# Tuning a minibinder against a WGR domain

The binder covers a surface of a WGR domain-containing protein from Sirenicapillariaceae where strands meet a helical stretch. Tryptophans, a leucine and an isoleucine offer nonpolar contacts there, amid many positively charged lysines and arginines. The 75-residue minibinder meets this surface mainly with its third helix.

Target sequence: MNATITTIRKVTLNFFDPSCNSNKVWIGTVTSDGKFIAEWGRVLEGSHRQSKTKQFPSISQAENELDKKIAEKLGLWLSIHRNR

Starting binder: MNGLSPEEALKIVMEIVEKEQGVDYKKEIKRGYKKDVLIDLIIYIEDFKDDDPAVKKLKFSDEDIEKIVEYIRKV

The two are predicted to dock like this:
């Protein structure tokens, strides 16, 4: 039986605003070895995707980080594009 | 953010990210993507202000982030 690293949870957030030529993706991934992986960049081809990885002592802590970052990104996007 | 304006802080972070990630943000700004570039920078700040030594030195608080967001919103 192989010790295979698997994806526990993966969330993709797409942010589209043609008024400022913004078409971005943010991707958060939690893996079975307790890593949180953040990736982001423009959706369109040829764009550099940026990435950073953080290691946590447990899957639960990595999932907490993912939840925190999701809330942060949604709040950030709403604040930048406030149209209410 | 060490007494810097949002614009000054973003300029410093832009140079940090250009160097670290090999991206040419100045070119993208000239192509008309300024606001899109600034959004990349605030994402970088929010995600790595506690992890990237160069960004950590700027000591971004939650209040600083709010000021930067407001600046970007008006761009």
């Amino acid at each position: 039986m192989n010790a295979t690293i698997t994806t526990i949870r993966k969330v993709t957030l797409n942010f589209f605003d043609p008024s400022c030529n913004s078409n971005k993706v943010w991707i958060g991934t939690v893996t079975s070895d307790g890593k949180f992986i953040a990736e982001w960049g423009r959706v369109l081809e040829g764009s550099h995707r940026q990435s950073k990885t953080k290691q946590f002592p447990s899957i639960s802590q990595a999932e907490n980080e993912l939840d925190k970052k999701i809330a942060e990104k949604l709040g950030l996007w709403l604040s930048i594009h406030r149209n209410r | 953010m060490n007494g810097l304006s949002p614009e000054e802080a973003l300029k410093i972070v832009m140079e940090i990210v250009e160097k670290e990630q090999g991206v040419d943000y100045k070119k993208e700004i000239k192509r008309g993507y300024k606001k899109d570039v600034l959004i990349d920078l605030i994402i970088y700040i929010e995600d790595f202000k506690d992890d990237d030594p160069a960004v950590k030195k700027l000591k971004f608080s939650d209040e600083d982030i709010e000021k930067i967001v407001e600046y970007i919103r008006k761009v």

Every structure and every effect on binding described here comes from computation, with no experiment behind it. Each candidate is made from the parent sequence, meaning the best design so far, and replaces it only by coming out ahead.

## Candidate 1: Y33L + E46Q + K67E

In helix 3, binder Y33 rests against target N21 and R42, and binder E46 forms a salt bridge with target K73. Binder K67, in helix 5, has no lasting contact. What happens when all three change?

Result: The candidate comes out far behind in the prediction. It cannot be placed reliably on the target, so there are no contacts to reveal which mutation is responsible.

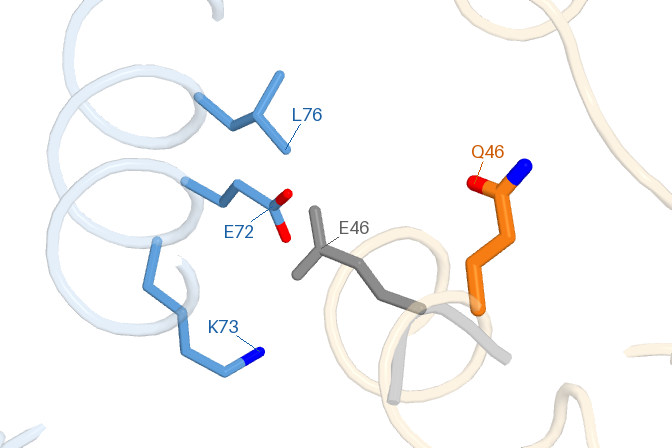
Binder mutation E46Q, with the old side chain in gray, the new one in orange, and target E72, K73 and L76 in blue. Dashes in these pictures mark polar contacts in a single prediction; only those that persist from model to model count as bonds in the text.

## Candidate 2: F48M

Binder F48, in helix 3, lies against target W40 and K52. How does a flexible methionine compare with this rigid ring?

Result: Methionine comes out ahead in the prediction, and F48M joins the parent sequence. M48 keeps both partners. Binder D47 gains contact with target W40 and a backbone hydrogen bond to target K52, which also pairs with binder D51, while binder Q21 eases off target Q50. The slimmer side chain may let its neighbours settle closer.

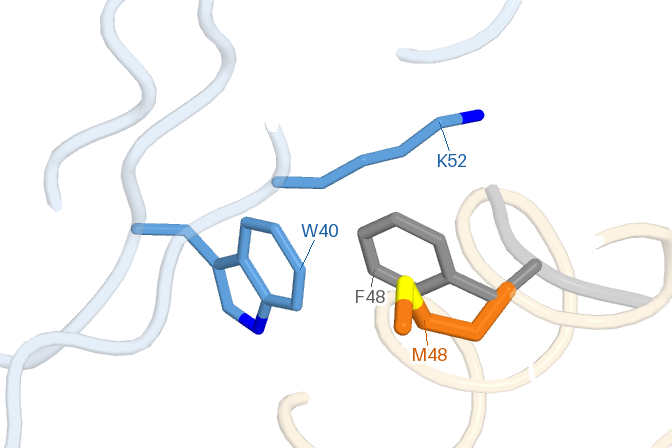
F48M beside target W40 and K52.

## Candidate 3: Q21E

Binder Q21, in helix 1, only grazes target Q50. Does a negative charge here matter?

Result: The prediction puts the two level, so Q21 stays. E21 touches target Q50 and makes a backbone hydrogen bond to target H48, but these peripheral contacts seem to add little.

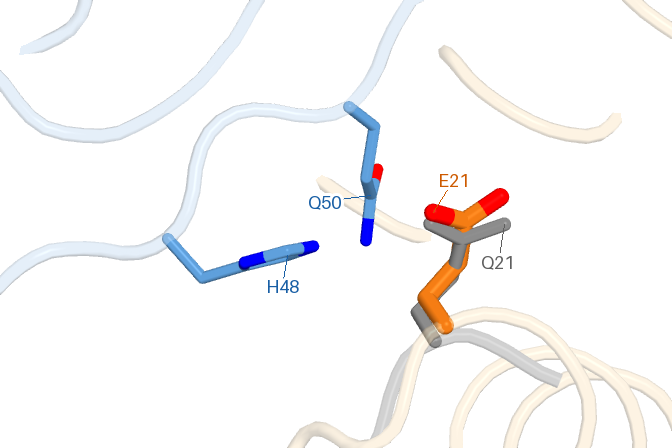
Q21E with target H48 and Q50.

## Candidate 4: E70D

Binder E70, in helix 5, forms a salt bridge with target R82. What does shortening the acid by one carbon do?

Result: The candidate comes out about even in the prediction and is not kept. D70 has no stable partner, while binder R73 gains a hydrogen bond to the backbone of target S79. Either the bridge is worth little or the new bond offsets its loss.

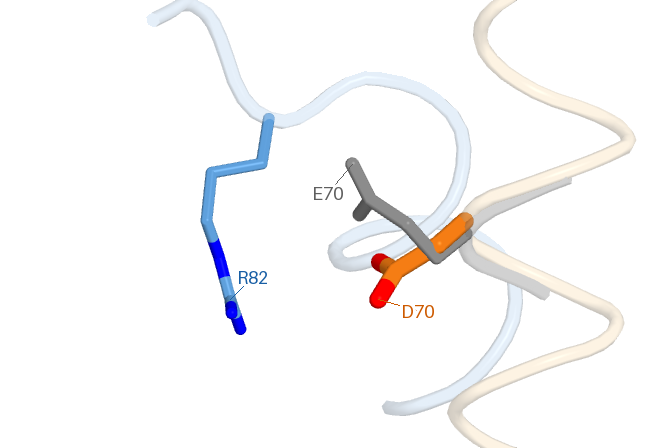
E70D near target R82.

## Candidate 5: Y33E

Binder Y33 leans on target N21. How does an acid fare in place of the aromatic ring?

Result: Neither version pulls ahead in the prediction, and Y33 remains. E33 forms a salt bridge with target R42, but binder D36 loses its backbone hydrogen bond to target K24, so gain and loss may cancel.

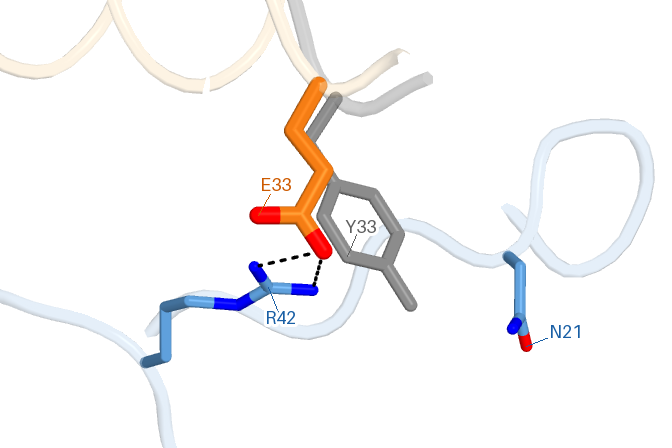
Y33E with target N21 and R42.

## Candidate 6: D47K

Binder D47, in helix 3, pairs with target K69 and K73, hydrogen-bonds to target W26 and touches target W40. It also sits near the like-charged target E72. What follows from reversing its charge?

Result: Lysine falls far behind in the prediction, with no dependable binding arrangement. Repulsion from the target's lysines probably outweighs any attraction to its E72.

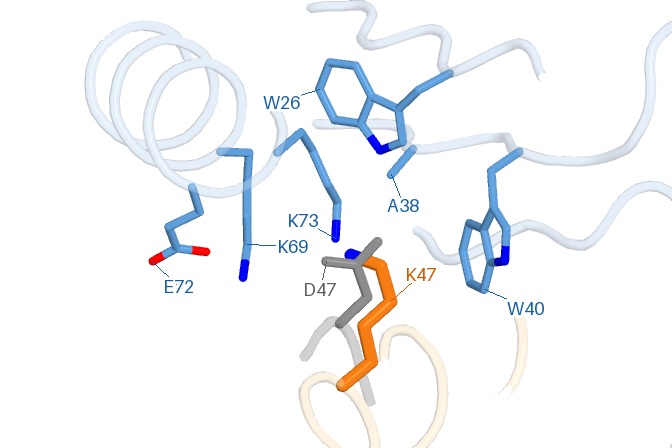
D47K among target W26, W40, K69, E72 and K73.

## Candidate 7: E28R + E46L + D47E

Each of these binder acids makes salt bridges: E28, in helix 2, with target R42, E46 with target K73, and D47 with target K69 and K73. What if the first turns positive, the second nonpolar and the third longer?

Result: Together they come out far behind in the prediction, and the binder's placement becomes uncertain. Removing two acids that face a basic surface could be the cause, but the individual effects cannot be separated.

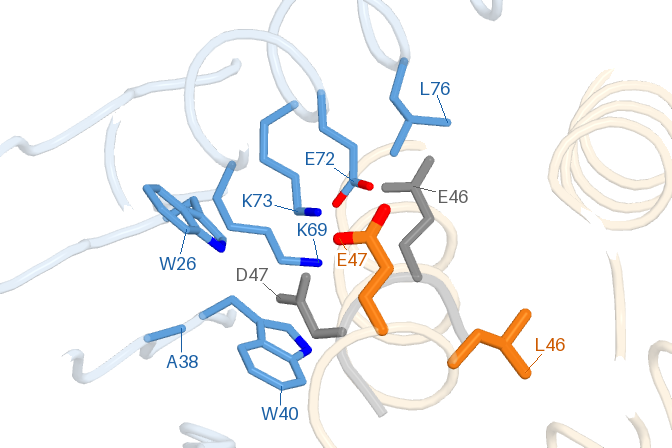
D47E and E46L, overlaid on the parent's pose, with target W26, W40, K69, K73 and L76.

## Candidate 8: D47E

Binder D47 sits among target W26, W40, K69 and K73, with a backbone hydrogen bond to target K52. What does lengthening it do when nothing else changes?

Result: Glutamate comes out far ahead in the prediction, and D47E is carried forward. E47 keeps those contacts, adds a salt bridge with target K52 and presses against target K73. Binder D40 also pairs with target R42, and binder R73 bonds to the backbone of target R82. The extra carbon probably lets the acid engage the lysine cluster more fully. Candidate 7's setback therefore seems to involve its other mutations.

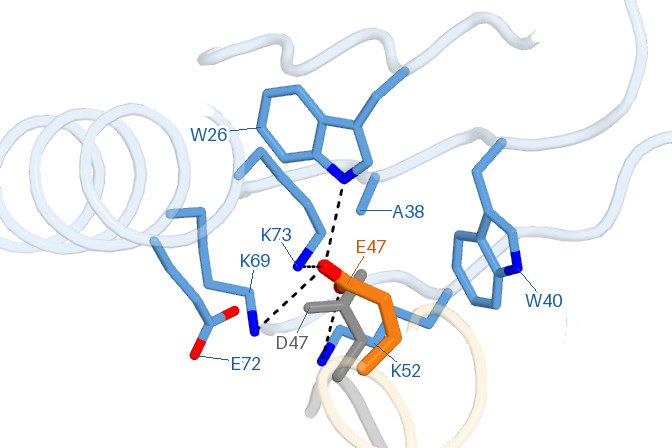
D47E among target W26, W40, K52, K69 and K73.

## Candidate 9: I42V

Binder I42, in helix 3, makes a nonpolar contact with target L76. Does trimming a methyl group register?

Result: Valine finishes level in the prediction, leaving I42 in place. V42 still reaches target L76, which suggests that either branched side chain is large enough.

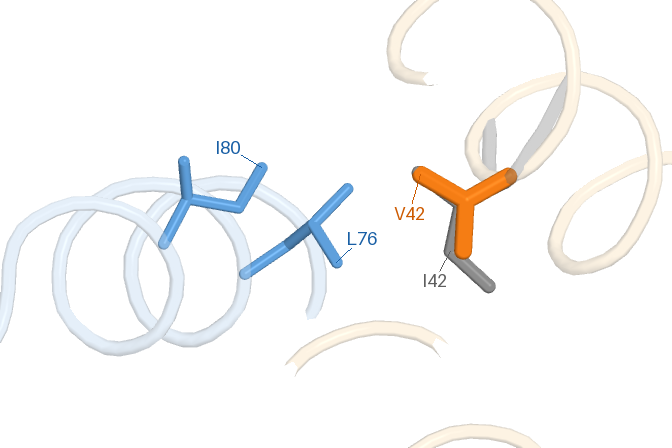
I42V beside target L76 and I80.

## Candidate 10: E70D

In the current parent sequence, binder E70 pairs with target R84. How does the shorter acid do in this setting?

Result: The prediction again shows roughly a tie, and E70 stays. The bridge disappears and binder R73 bonds to the backbone of target S79, as before. Pairing with either target arginine appears dispensable.

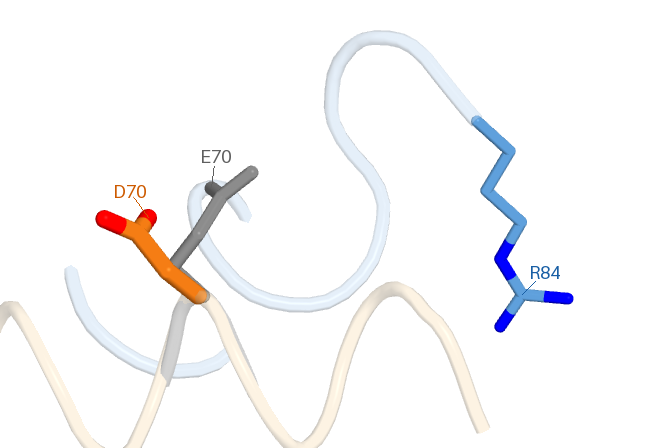
E70D near target R84.

## Candidate 11: Y25K + D36E + D51L

Binder Y25, in helix 2, brushes target R42. Binder D36, in helix 3, hydrogen-bonds to target S22 and pairs with target K24 and R42, while binder D51, in a loop, pairs with target K52. How does this combination compare?

Result: It lands far behind in the prediction. K25 brings positive charge near target R42, E36 keeps its salt bridges but loses the hydrogen bond to target S22, and L51 touches target K52 without a charge to match it. Any of these could contribute.

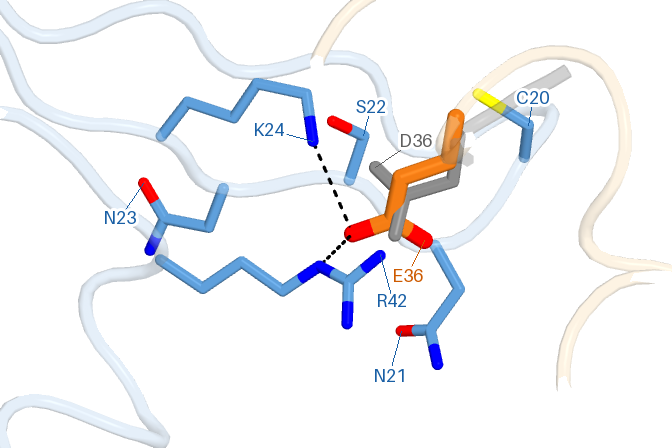
D36E with target S22, K24, R42 and their neighbours.

## Candidate 12: I42V + E46Q + E47D

Binder I42 touches target L76, binder E46 pairs with target K73, and binder E47 bridges target K52, K69 and K73. What comes of shortening two side chains and neutralizing the other?

Result: This candidate comes out behind in the prediction. V42 keeps its contact and Q46 hydrogen-bonds to target K73, but D47 loses the salt bridge to target K52, as does binder D40 to target R42. Given candidate 8, E47D is the likeliest cause, though it is not isolated here.

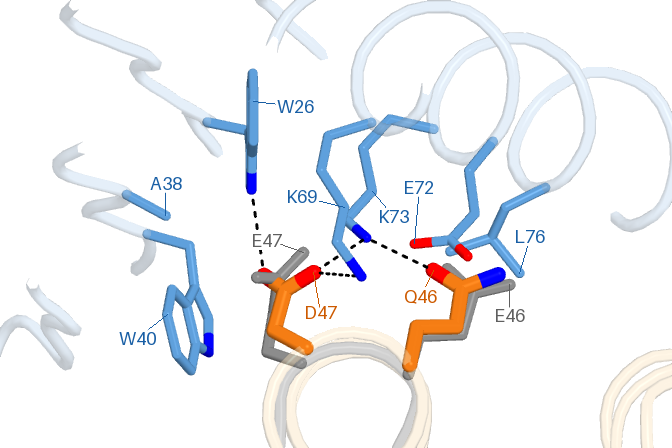
E47D and E46Q with target W26, W40, K69, E72 and K73.

## Candidate 13: Q21E

Binder Q21 now rests against target Q50. What does glutamate do here in a parent sequence that carries E47?

Result: This time Q21E comes out far behind in the prediction. E21 still touches target Q50, and the contacts do not explain the drop. A mutation that is neutral in one parent need not be neutral in another.

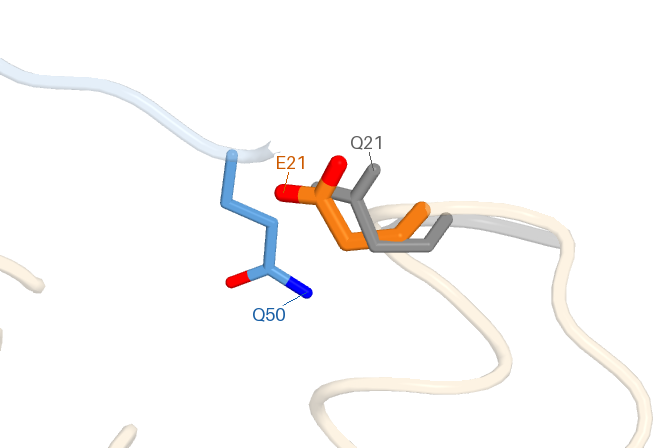
Q21E beside target Q50.

## Candidate 14: E70K

Binder E70 forms a salt bridge with target R84. What is the effect of making it positive?

Result: The prediction places lysine behind. K70 finds no steady partner, and binder R73 shifts its hydrogen bond from the backbone of target R82 to that of S79. Aspartate loses the bridge at no evident cost, so the penalty more likely reflects positive charge near the target's arginines.

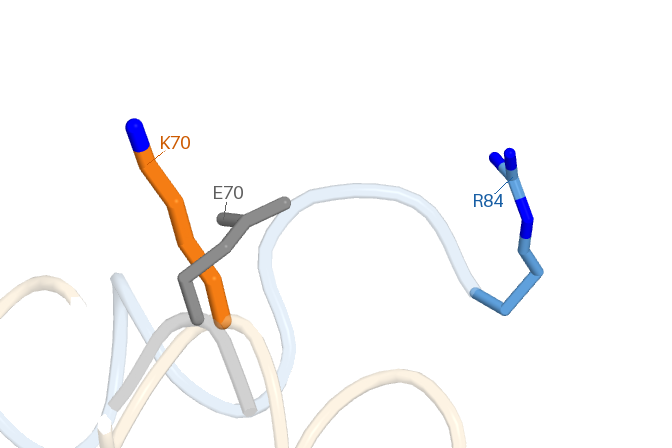
E70K near target R84.

## Candidate 15: E28R + Y33E + E46Q

Binder E28 pairs with target R42, and binder Y33 touches target N21. Binder E46 pairs with target K73 but lies close to the acidic target E72. How does this redistribution of charge fare?

Result: The trio comes out ahead in the prediction, and all three mutations enter the parent sequence. Q46 hydrogen-bonds to target K73, R28 lies against target R42 despite their like charges, and E33 hardly reaches the target. Binder Y44 gains contact with target W40, while binder D36 and D40 lose their bridges to target R42. Relief of repulsion at target E72 may help, but no single mutation can be credited.

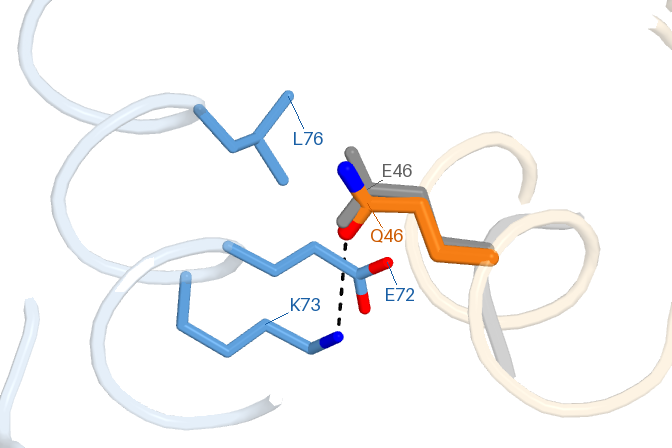
E46Q with target E72, K73 and L76.

## Candidate 16: E47A

Binder E47 hydrogen-bonds to target W26 and pairs with target K52, K69 and K73, close to the like-charged target E72. What if only a methyl side chain remains?

Result: Alanine ends up far behind in the prediction. A47 retains contact with target W40 and the backbone hydrogen bond to target K52, but the salt bridges and the bond to target W26 vanish. Binder Y44 and M48 also leave target W40, suggesting that the acid anchors this stretch of helix.

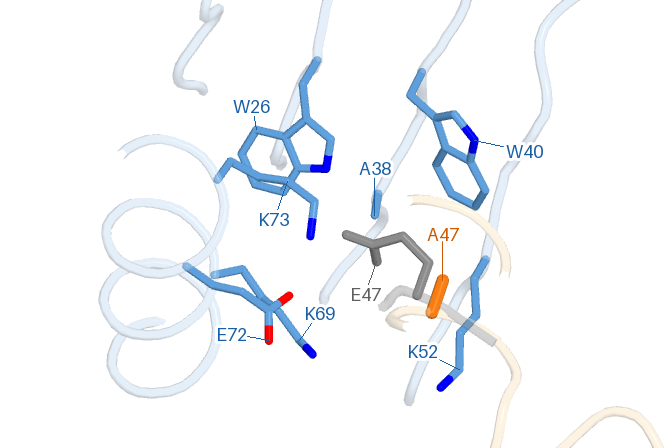
E47A among target W26, W40, K52, K69 and K73.

## Candidate 17: R28I

Binder R28 lies along target R42 and near target K24, both positive like itself. How does an uncharged, branched side chain compare?

Result: Isoleucine comes out behind in the prediction, so R28 stays. I28 still touches target R42, binder R31 gains a salt bridge with target E45, and binder E33 hydrogen-bonds to target N21. These seemingly favorable changes leave the outcome unexplained.

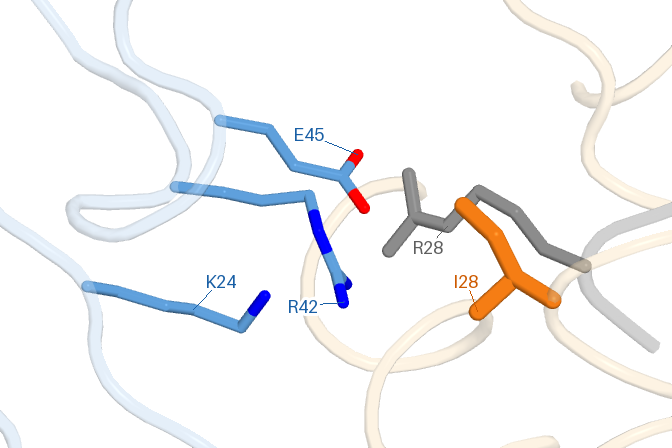
R28I with target K24, R42 and E45.

## What this target wants from a binder

The best design is candidate 15, which carries E28R + Y33E + E46Q + D47E + F48M. It comes out far ahead of the starting binder in the prediction, with a confidently modelled interface.

Final binder: MNGLSPEEALKIVMEIVEKEQGVDYKKRIKRGEKKDVLIDLIIYIQEMKDDDPAVKKLKFSDEDIEKIVEYIRKV

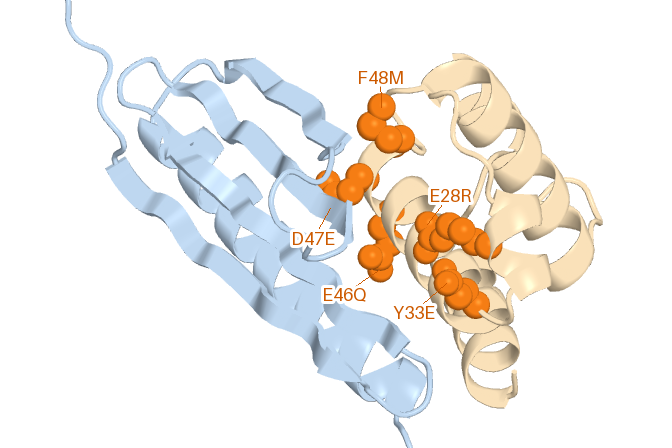
The final complex, with the target in pale blue, the binder in pale orange and the mutated side chains as orange spheres.

The predictions favor an interface carried by binder helix 3, above all by a glutamate at position 47 that reaches target W26, K52, K69 and K73. Beside it, they prefer methionine to phenylalanine at binder position 48, against target W40. Binder D36 and D40 pair with target K24, and binder D51 with target K52, while the nonpolar binder residues I39, I42, I43 and V69 cover target W40, L76 and I80. Binder R28, E33 and Q46 are favored as a set, and valine at 42 or aspartate at 70 is tolerated.

On the binder, the predictions argue against a shorter or positive side chain at 47, lysine at 70, isoleucine at 28, glutamate at 21 once E47 is present, and the combination Y25K + D36E + D51L.